Scientist: The target is low molecular weight phosphotyrosine protein phosphatase. Its sequence: RCLRAKMAEQAPKSVLFVCLGNICRSPIAEAVFRKLVTDQNVSDKWRIDSAATSTYEVGNPPDYRGQNCMKKHGVPMNHVARQVTKEDFVTFDYMLCMDESNLRDLTRKSHQVNNSKAKIELLGSYDPQKQLIIEDPYYGNESDFETVYQQCLRCCRAFLEKAH

The starting binder is a nanobody: ELQLVESGGGLVQAGGSLTVSCAASGFTLSSYNMHWSRQAPGKERELVATINFVGSTYYADTVKGRFTISRDNAKNTLYLQMNSLKPEDTAMYYCARVETSRFRIIYWGQGTQVTVSG

The predicted pose of the binder on its target:
Amino acid sequence: RCLRAKMAEQAPKSVLFVCLGNICRSPIAEAVFRKLVTDQNVSDKWRIDSAATSTYEVGNPPDYRGQNCMKKHGVPMNHVARQVTKEDFVTFDYMLCMDESNLRDLTRKSHQVNNSKAKIELLGSYDPQKQLIIEDPYYGNESDFETVYQQCLRCCRAFLEKAH
Amino acid sequence: ELQLVESGGGLVQAGGSLTVSCAASGFTLSSYNMHWSRQAPGKERELVATINFVGSTYYADTVKGRFTISRDNAKNTLYLQMNSLKPEDTAMYYCARVETSRFRIIYWGQGTQVTVSG
């Protein structure tokens, strides 16, 4: 009977990236982080996903502008938008969101969940360049998606270093 | 004028089936992302199923395999077929149209009650 000891010893860390719609910002953060852990040969130590605080885009793929941005940078991205669930708060170690509205909504939801373990933080709090907020590019253009990508890259690198 | 009118709710025994409908007027239903949500007393409204304008569907884990979202474009009507119903499925079921072109807004119907007994 080694299953318990084996599971406790080898349990992966887990991170959920969260934004309003789960088509523009959090899928980019998810894809960037997944590539970083894969390139460092630690992908087996991480459970990685992304989700929305709202239902606006549930069931949809990432915004095509974000898809184009990720292709340009050679970062695979494959996701279907989903809403944050109560289970997410008890199964993920970290919930990293994009702006203050996301943070407020997640904090409120976490208080409705028994035994919530998730550390709810702004992804931008890890940014060495101190750009705390990752702005929603939905009504913007391709340069706004490039800005999101660059912010996510810096933040995910810093997060990975600190969470090891 | 934009309207969403749900119907077909009622009382059903656990293990039974029920179909709820949403008649849309004032817009072409198939041109929008549509969904069903539900709200039980004292709980937040939760997403049940979506169908986007190209016909792709998504289901909440709690209903996957039991519920089917569909539409009839000729009748401009959205459907939710609910099978293997459980008491936990008891809720007011709402049809919704998602609008994101200028502002993020969800247009809701008035709801239809589904009660699962036993």

Where does it sit?

Colleague: Mostly on target loops, with one helix also involved. Structures and binding effects alike are computed here, not measured. Numbering is sequential along each chain, not by an antibody scheme.

Scientist: How does the binder fare with aspartate in place of Phe103 and leucine in place of Ile106?

Colleague: Both lie in CDR3, where Phe103 grazes target Tyr139 and Ile106 rests against target Tyr56. This candidate scores below the start, our incumbent. It has no reliable pose, and neither substitution can be singled out.

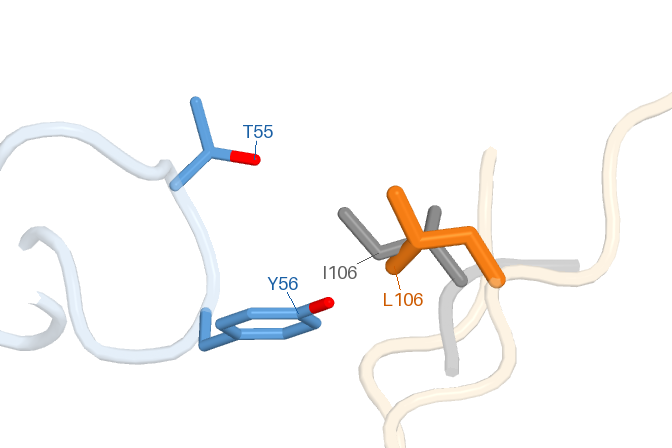
Leucine in place of Ile106, overlaid on the earlier pose, with the old side chain gray, the new orange, and target Thr55 and Tyr56 blue. Here and below, any dashes link polar atoms that lie close in one sampled model; a bond that most other predictions lack is treated as absent in the text.

Scientist: And aspartate in place of Val98, with valine in place of Ile106?

Colleague: Both original CDR3 residues lean on target Tyr56. Predicted binding is weaker, and the placement is uncertain. A charge beside that ring, or a smaller hydrophobic neighbour, may suit it poorly.

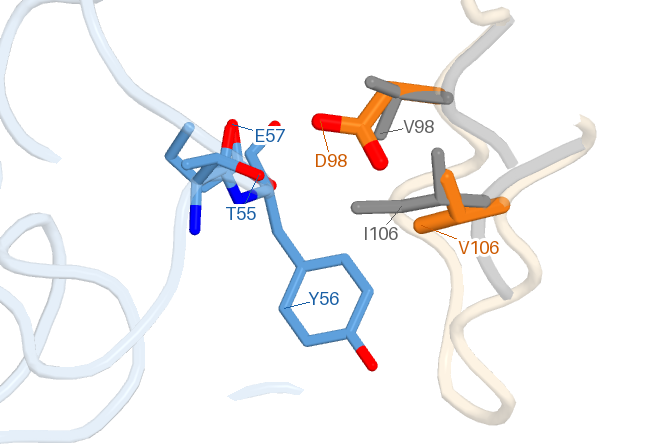
Aspartate in place of Val98 and valine in place of Ile106, overlaid on the earlier pose by target Thr55, Tyr56 and Glu57.

Scientist: What about arginine in place of Tyr58 and serine in place of Arg104?

Colleague: Tyr58, in CDR2, covers target Val58, Gly59 and Arg82. Arg104, in CDR3, lies against target Leu20, Tyr56 and Tyr138, makes a backbone hydrogen bond to Tyr56, and forms a salt bridge with Asp136. The predicted effect is negative. No dependable pose emerges, perhaps because two contact patches change together.

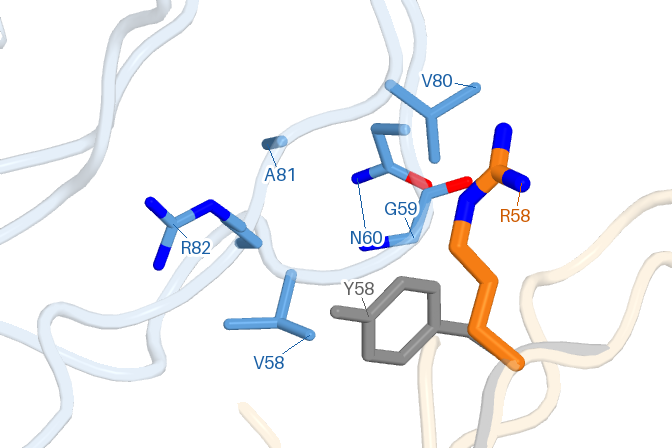
Arginine in place of Tyr58, overlaid on the earlier pose by target Val58, Gly59 and Arg82.

Scientist: Lysine in place of Ser101?

Colleague: This CDR3 serine only brushes target Tyr139. Predicted binding is much stronger, making this the incumbent. Lysine also just brushes Tyr139, while binder Glu44 loses its salt bridge to target Arg108, and binder Arg104 its backbone bond to target Tyr56. The contacts don't explain the gain.

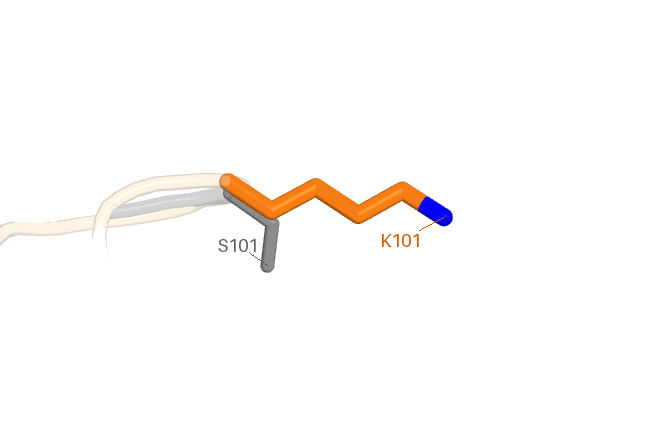
Lysine in place of Ser101, with no target residue close enough to draw.

Scientist: What does tyrosine in place of Ile105 do?

Colleague: Ile105, in CDR3, has marginal contact with target Tyr56. The substitution is predicted to be harmless but no real help, so the incumbent stays. Tyrosine is equally peripheral, which may explain the tolerance.

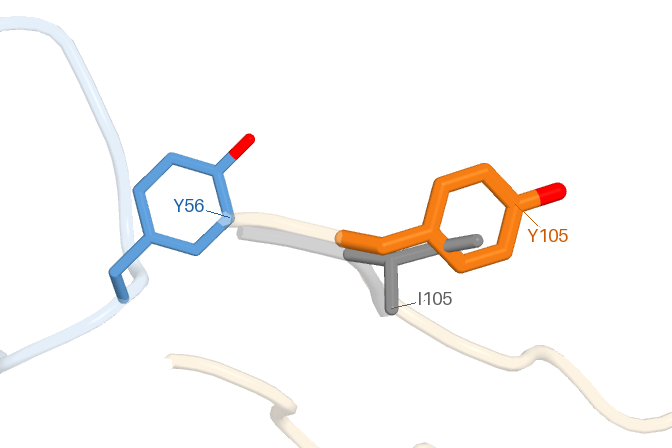
Tyrosine in place of Ile105, beside target Tyr56.

Scientist: Take leucine in place of Phe103 and glutamine in place of Arg104.

Colleague: In the incumbent, Phe103 makes a backbone hydrogen bond to target Tyr139, and Arg104 retains its packing and its bridge to target Asp136. This candidate scores far below it, without a trustworthy pose. Neutral glutamine cannot form that salt bridge, a plausible cost, though leucine may contribute.

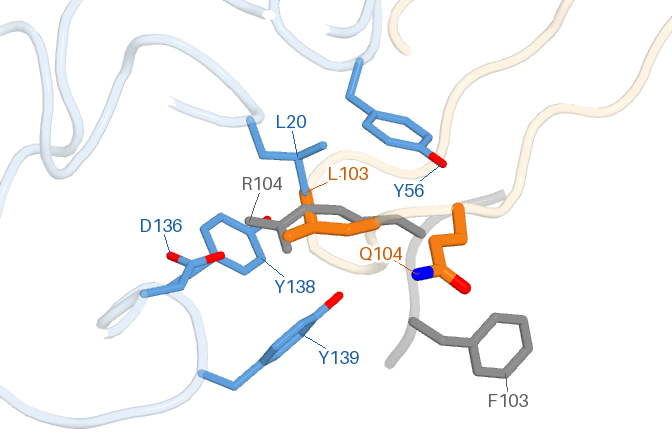
Leucine in place of Phe103 and glutamine in place of Arg104, overlaid on the earlier pose by target Asp136, Tyr138 and Tyr139.

Scientist: Serine in place of Val98, plus tryptophan in place of Ile106?

Colleague: The valine and isoleucine both contact target Tyr56. The pair is predicted to be very harmful, and the pose is unresolved. Serine may offer too little hydrophobic surface, or tryptophan too much bulk.

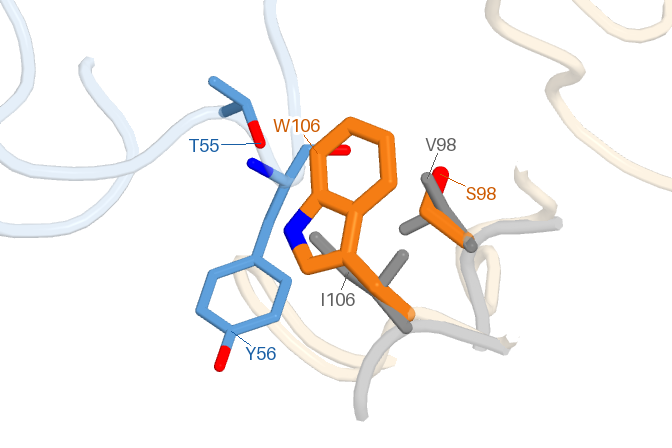
Serine in place of Val98 and tryptophan in place of Ile106, overlaid on the earlier pose by target Thr55 and Tyr56.

Scientist: How about glutamine in place of Asn33, with tyrosine in place of Ile105?

Colleague: Asn33, in CDR1, hardly reaches target Tyr56, Glu57 and Asn60, and Ile105 skims that same tyrosine. The predicted effect is positive, and both substitutions carry forward. Gln33 hydrogen-bonds to target Asn60 and the Val58 backbone, while binder Tyr105 stays peripheral. Binder His35 gains packing against target Thr55, but binder Thr50 loses its packing and hydrogen bond with target Val58. Since tyrosine alone changes little, glutamine's extra reach is the likelier cause.

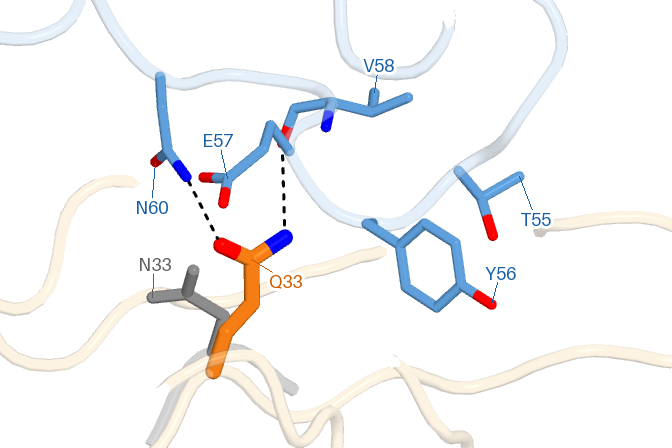
Glutamine in place of Asn33, near target Tyr56, Val58 and Asn60.

Scientist: And isoleucine in place of both Phe53 and Val98?

Colleague: Phe53, in CDR2, has no persistent target contact, whereas Val98 meets target Tyr56. This candidate scores above the incumbent and replaces it. Ile53 remains unengaged, and Ile98 still lies against the tyrosine. Its extra carbon might improve the fit, but either substitution could be responsible.

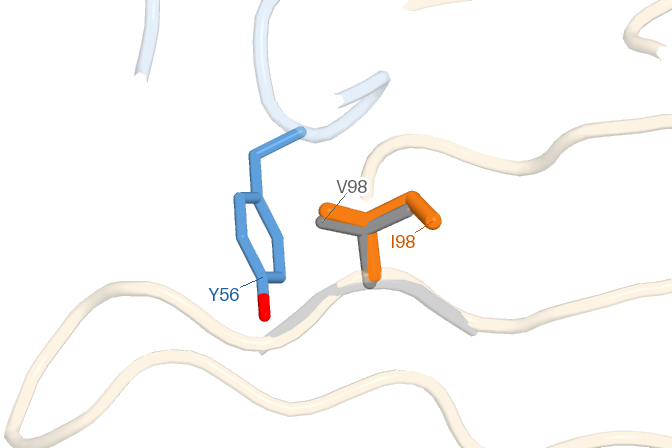
Isoleucine in place of Val98, beside target Tyr56.

Scientist: Tyrosine in place of Lys101, with isoleucine in place of Tyr105?

Colleague: The existing residues lightly touch target Tyr139 and Tyr56, respectively. Predicted binding is weaker. The new contacts are just as faint and offer no explanation, although the earlier tolerance at 105 points toward losing lysine.

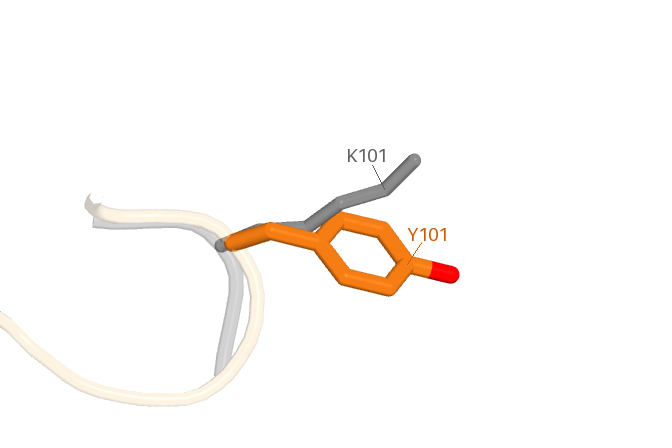
Tyrosine in place of Lys101, with no target residue near enough to show.

Scientist: What follows from valine in place of Gln33 and phenylalanine in place of Lys101?

Colleague: Gln33 now hydrogen-bonds to target Asn60 and the backbones of Tyr56 and Val58, while Lys101 grazes target Tyr139. The predicted effect is strongly negative. Val33 makes no lasting contact, Phe101 remains marginal, and binder Asn52 loses its hydrogen bond to target Asn60. Short, nonpolar valine cannot replace glutamine's bonds, which probably accounts for part of the drop.

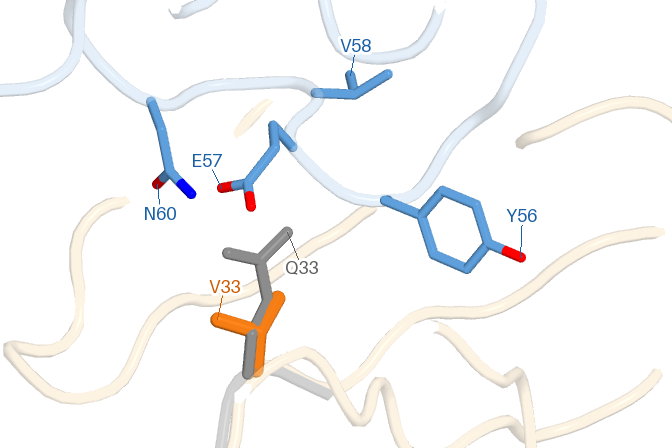
Valine in place of Gln33, near target Tyr56, Val58 and Asn60.

Scientist: Consider tryptophan in place of Thr100 and tyrosine in place of Arg104.

Colleague: Thr100, in CDR3, nestles against target Tyr56 and Tyr138, hydrogen-bonds to Tyr138, and makes backbone bonds to Tyr138 and Tyr139. Arg104 contacts target Leu20, Tyr56, Tyr138 and Asp136. Predicted binding is much weaker, with no convincing pose. The rings may crowd this region, and tyrosine lacks arginine's charge.

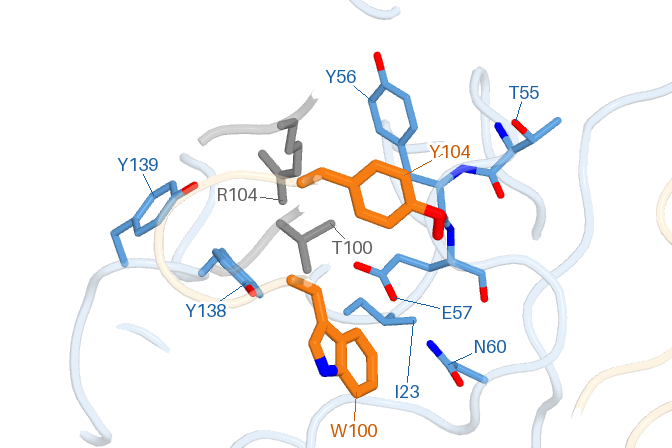
Tryptophan in place of Thr100 and tyrosine in place of Arg104, near target Tyr56, Tyr138 and Tyr139.

Scientist: Phenylalanine in place of Arg104, alone?

Colleague: That arginine combines packing against target Leu20, Tyr56 and Tyr138 with the Asp136 salt bridge. The candidate scores far below the incumbent and cannot be placed reliably. This isolates position 104, and suggests that a hydrophobic ring cannot stand in for a long, positively charged side chain.

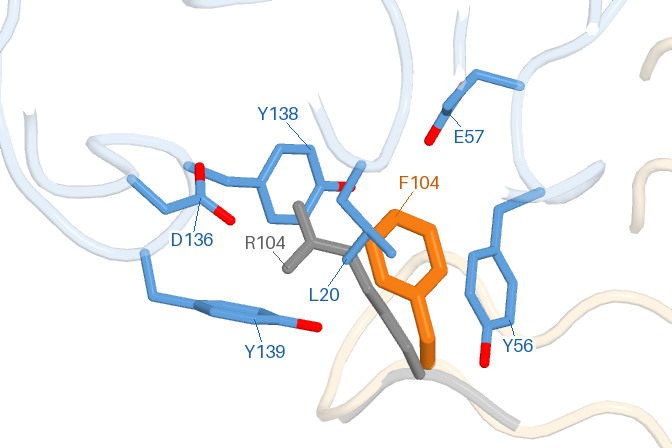
Phenylalanine in place of Arg104, overlaid on the earlier pose by target Leu20, Tyr56, Asp136 and Tyr138.

Scientist: Arginine in place of His35?

Colleague: His35, in CDR1, sits against target Thr55. The substitution is predicted to be very harmful. Arginine keeps that packing and adds hydrogen bonds to Thr55 and its backbone, but binder Gln33 loses its bond to the target Val58 backbone. The longer side chain may disturb its neighbour, outweighing the added bonds.

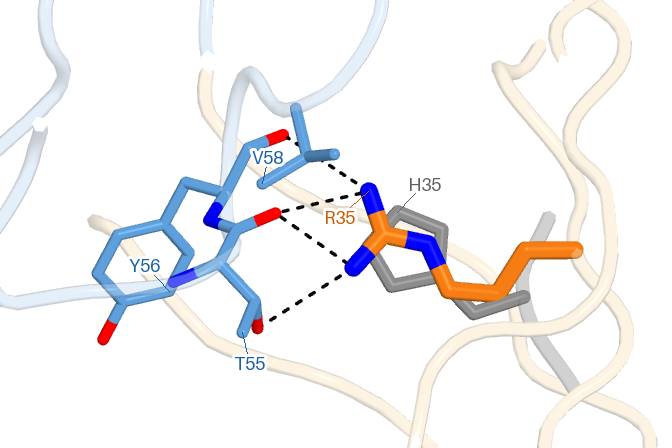
Arginine in place of His35, near target Thr55, Tyr56 and Val58.

Scientist: And arginine in place of both Gln33 and Phe103?

Colleague: Gln33 bonds to target Tyr56, Val58 and Asn60, and Phe103 makes its backbone bond to target Tyr139. Predicted binding is far weaker, and no pose is credible. Arginine may be too long for glutamine's niche, though the two effects cannot be separated.

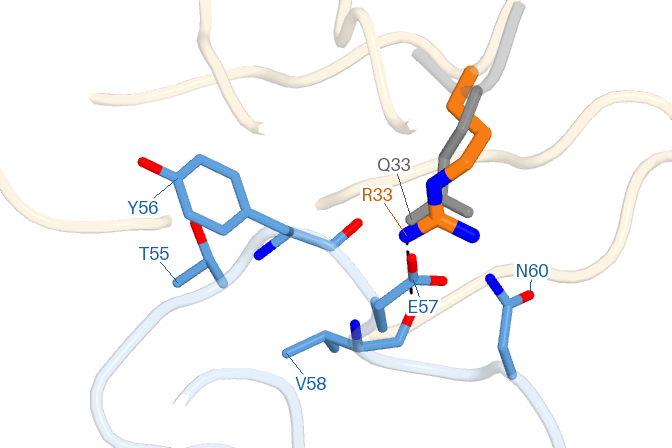
Arginine in place of Gln33, near target Tyr56, Val58 and Asn60.

Scientist: Which design comes out best overall?

Colleague: The one carrying Gln33, Ile53, Ile98, Lys101 and Tyr105. It scores far above the start, with a confidently predicted interface. Its sequence: ELQLVESGGGLVQAGGSLTVSCAASGFTLSSYQMHWSRQAPGKERELVATINIVGSTYYADTVKGRFTISRDNAKNTLYLQMNSLKPEDTAMYYCARIETKRFRYIYWGQGTQVTVSG

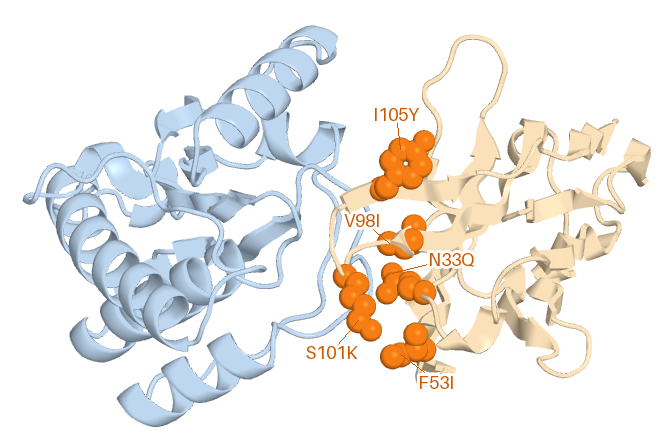
The whole final complex, target pale blue and binder pale orange, with side chains that differ from the start as orange spheres.

Scientist: So what does this target want from a binder?

Colleague: The predictions favor a CDR3 fitted around target Tyr56, Tyr138 and Tyr139. On the binder, that means isoleucines at 98 and 106, small, hydrogen-bonding Thr100, the backbone bond from Phe103, and Arg104 to pair with target Asp136. They also favor binder Lys101, for reasons its contacts leave open.

Along the target loop from Thr55 to Asn60, the preferred binder offers hydrogen bonds from the amides Gln33 and Asn52, and packing from His35, Leu47, Thr50 and Tyr58. Its framework Glu44 engages target Arg108 and Gln112 in the final model.

The predictions argue against replacing binder Arg104 or putting arginine at 35. Less certainly, since the evidence comes from paired substitutions, they disfavor polar residues at 98, bulk at 100, aromatics at 101, and valine or arginine at 33.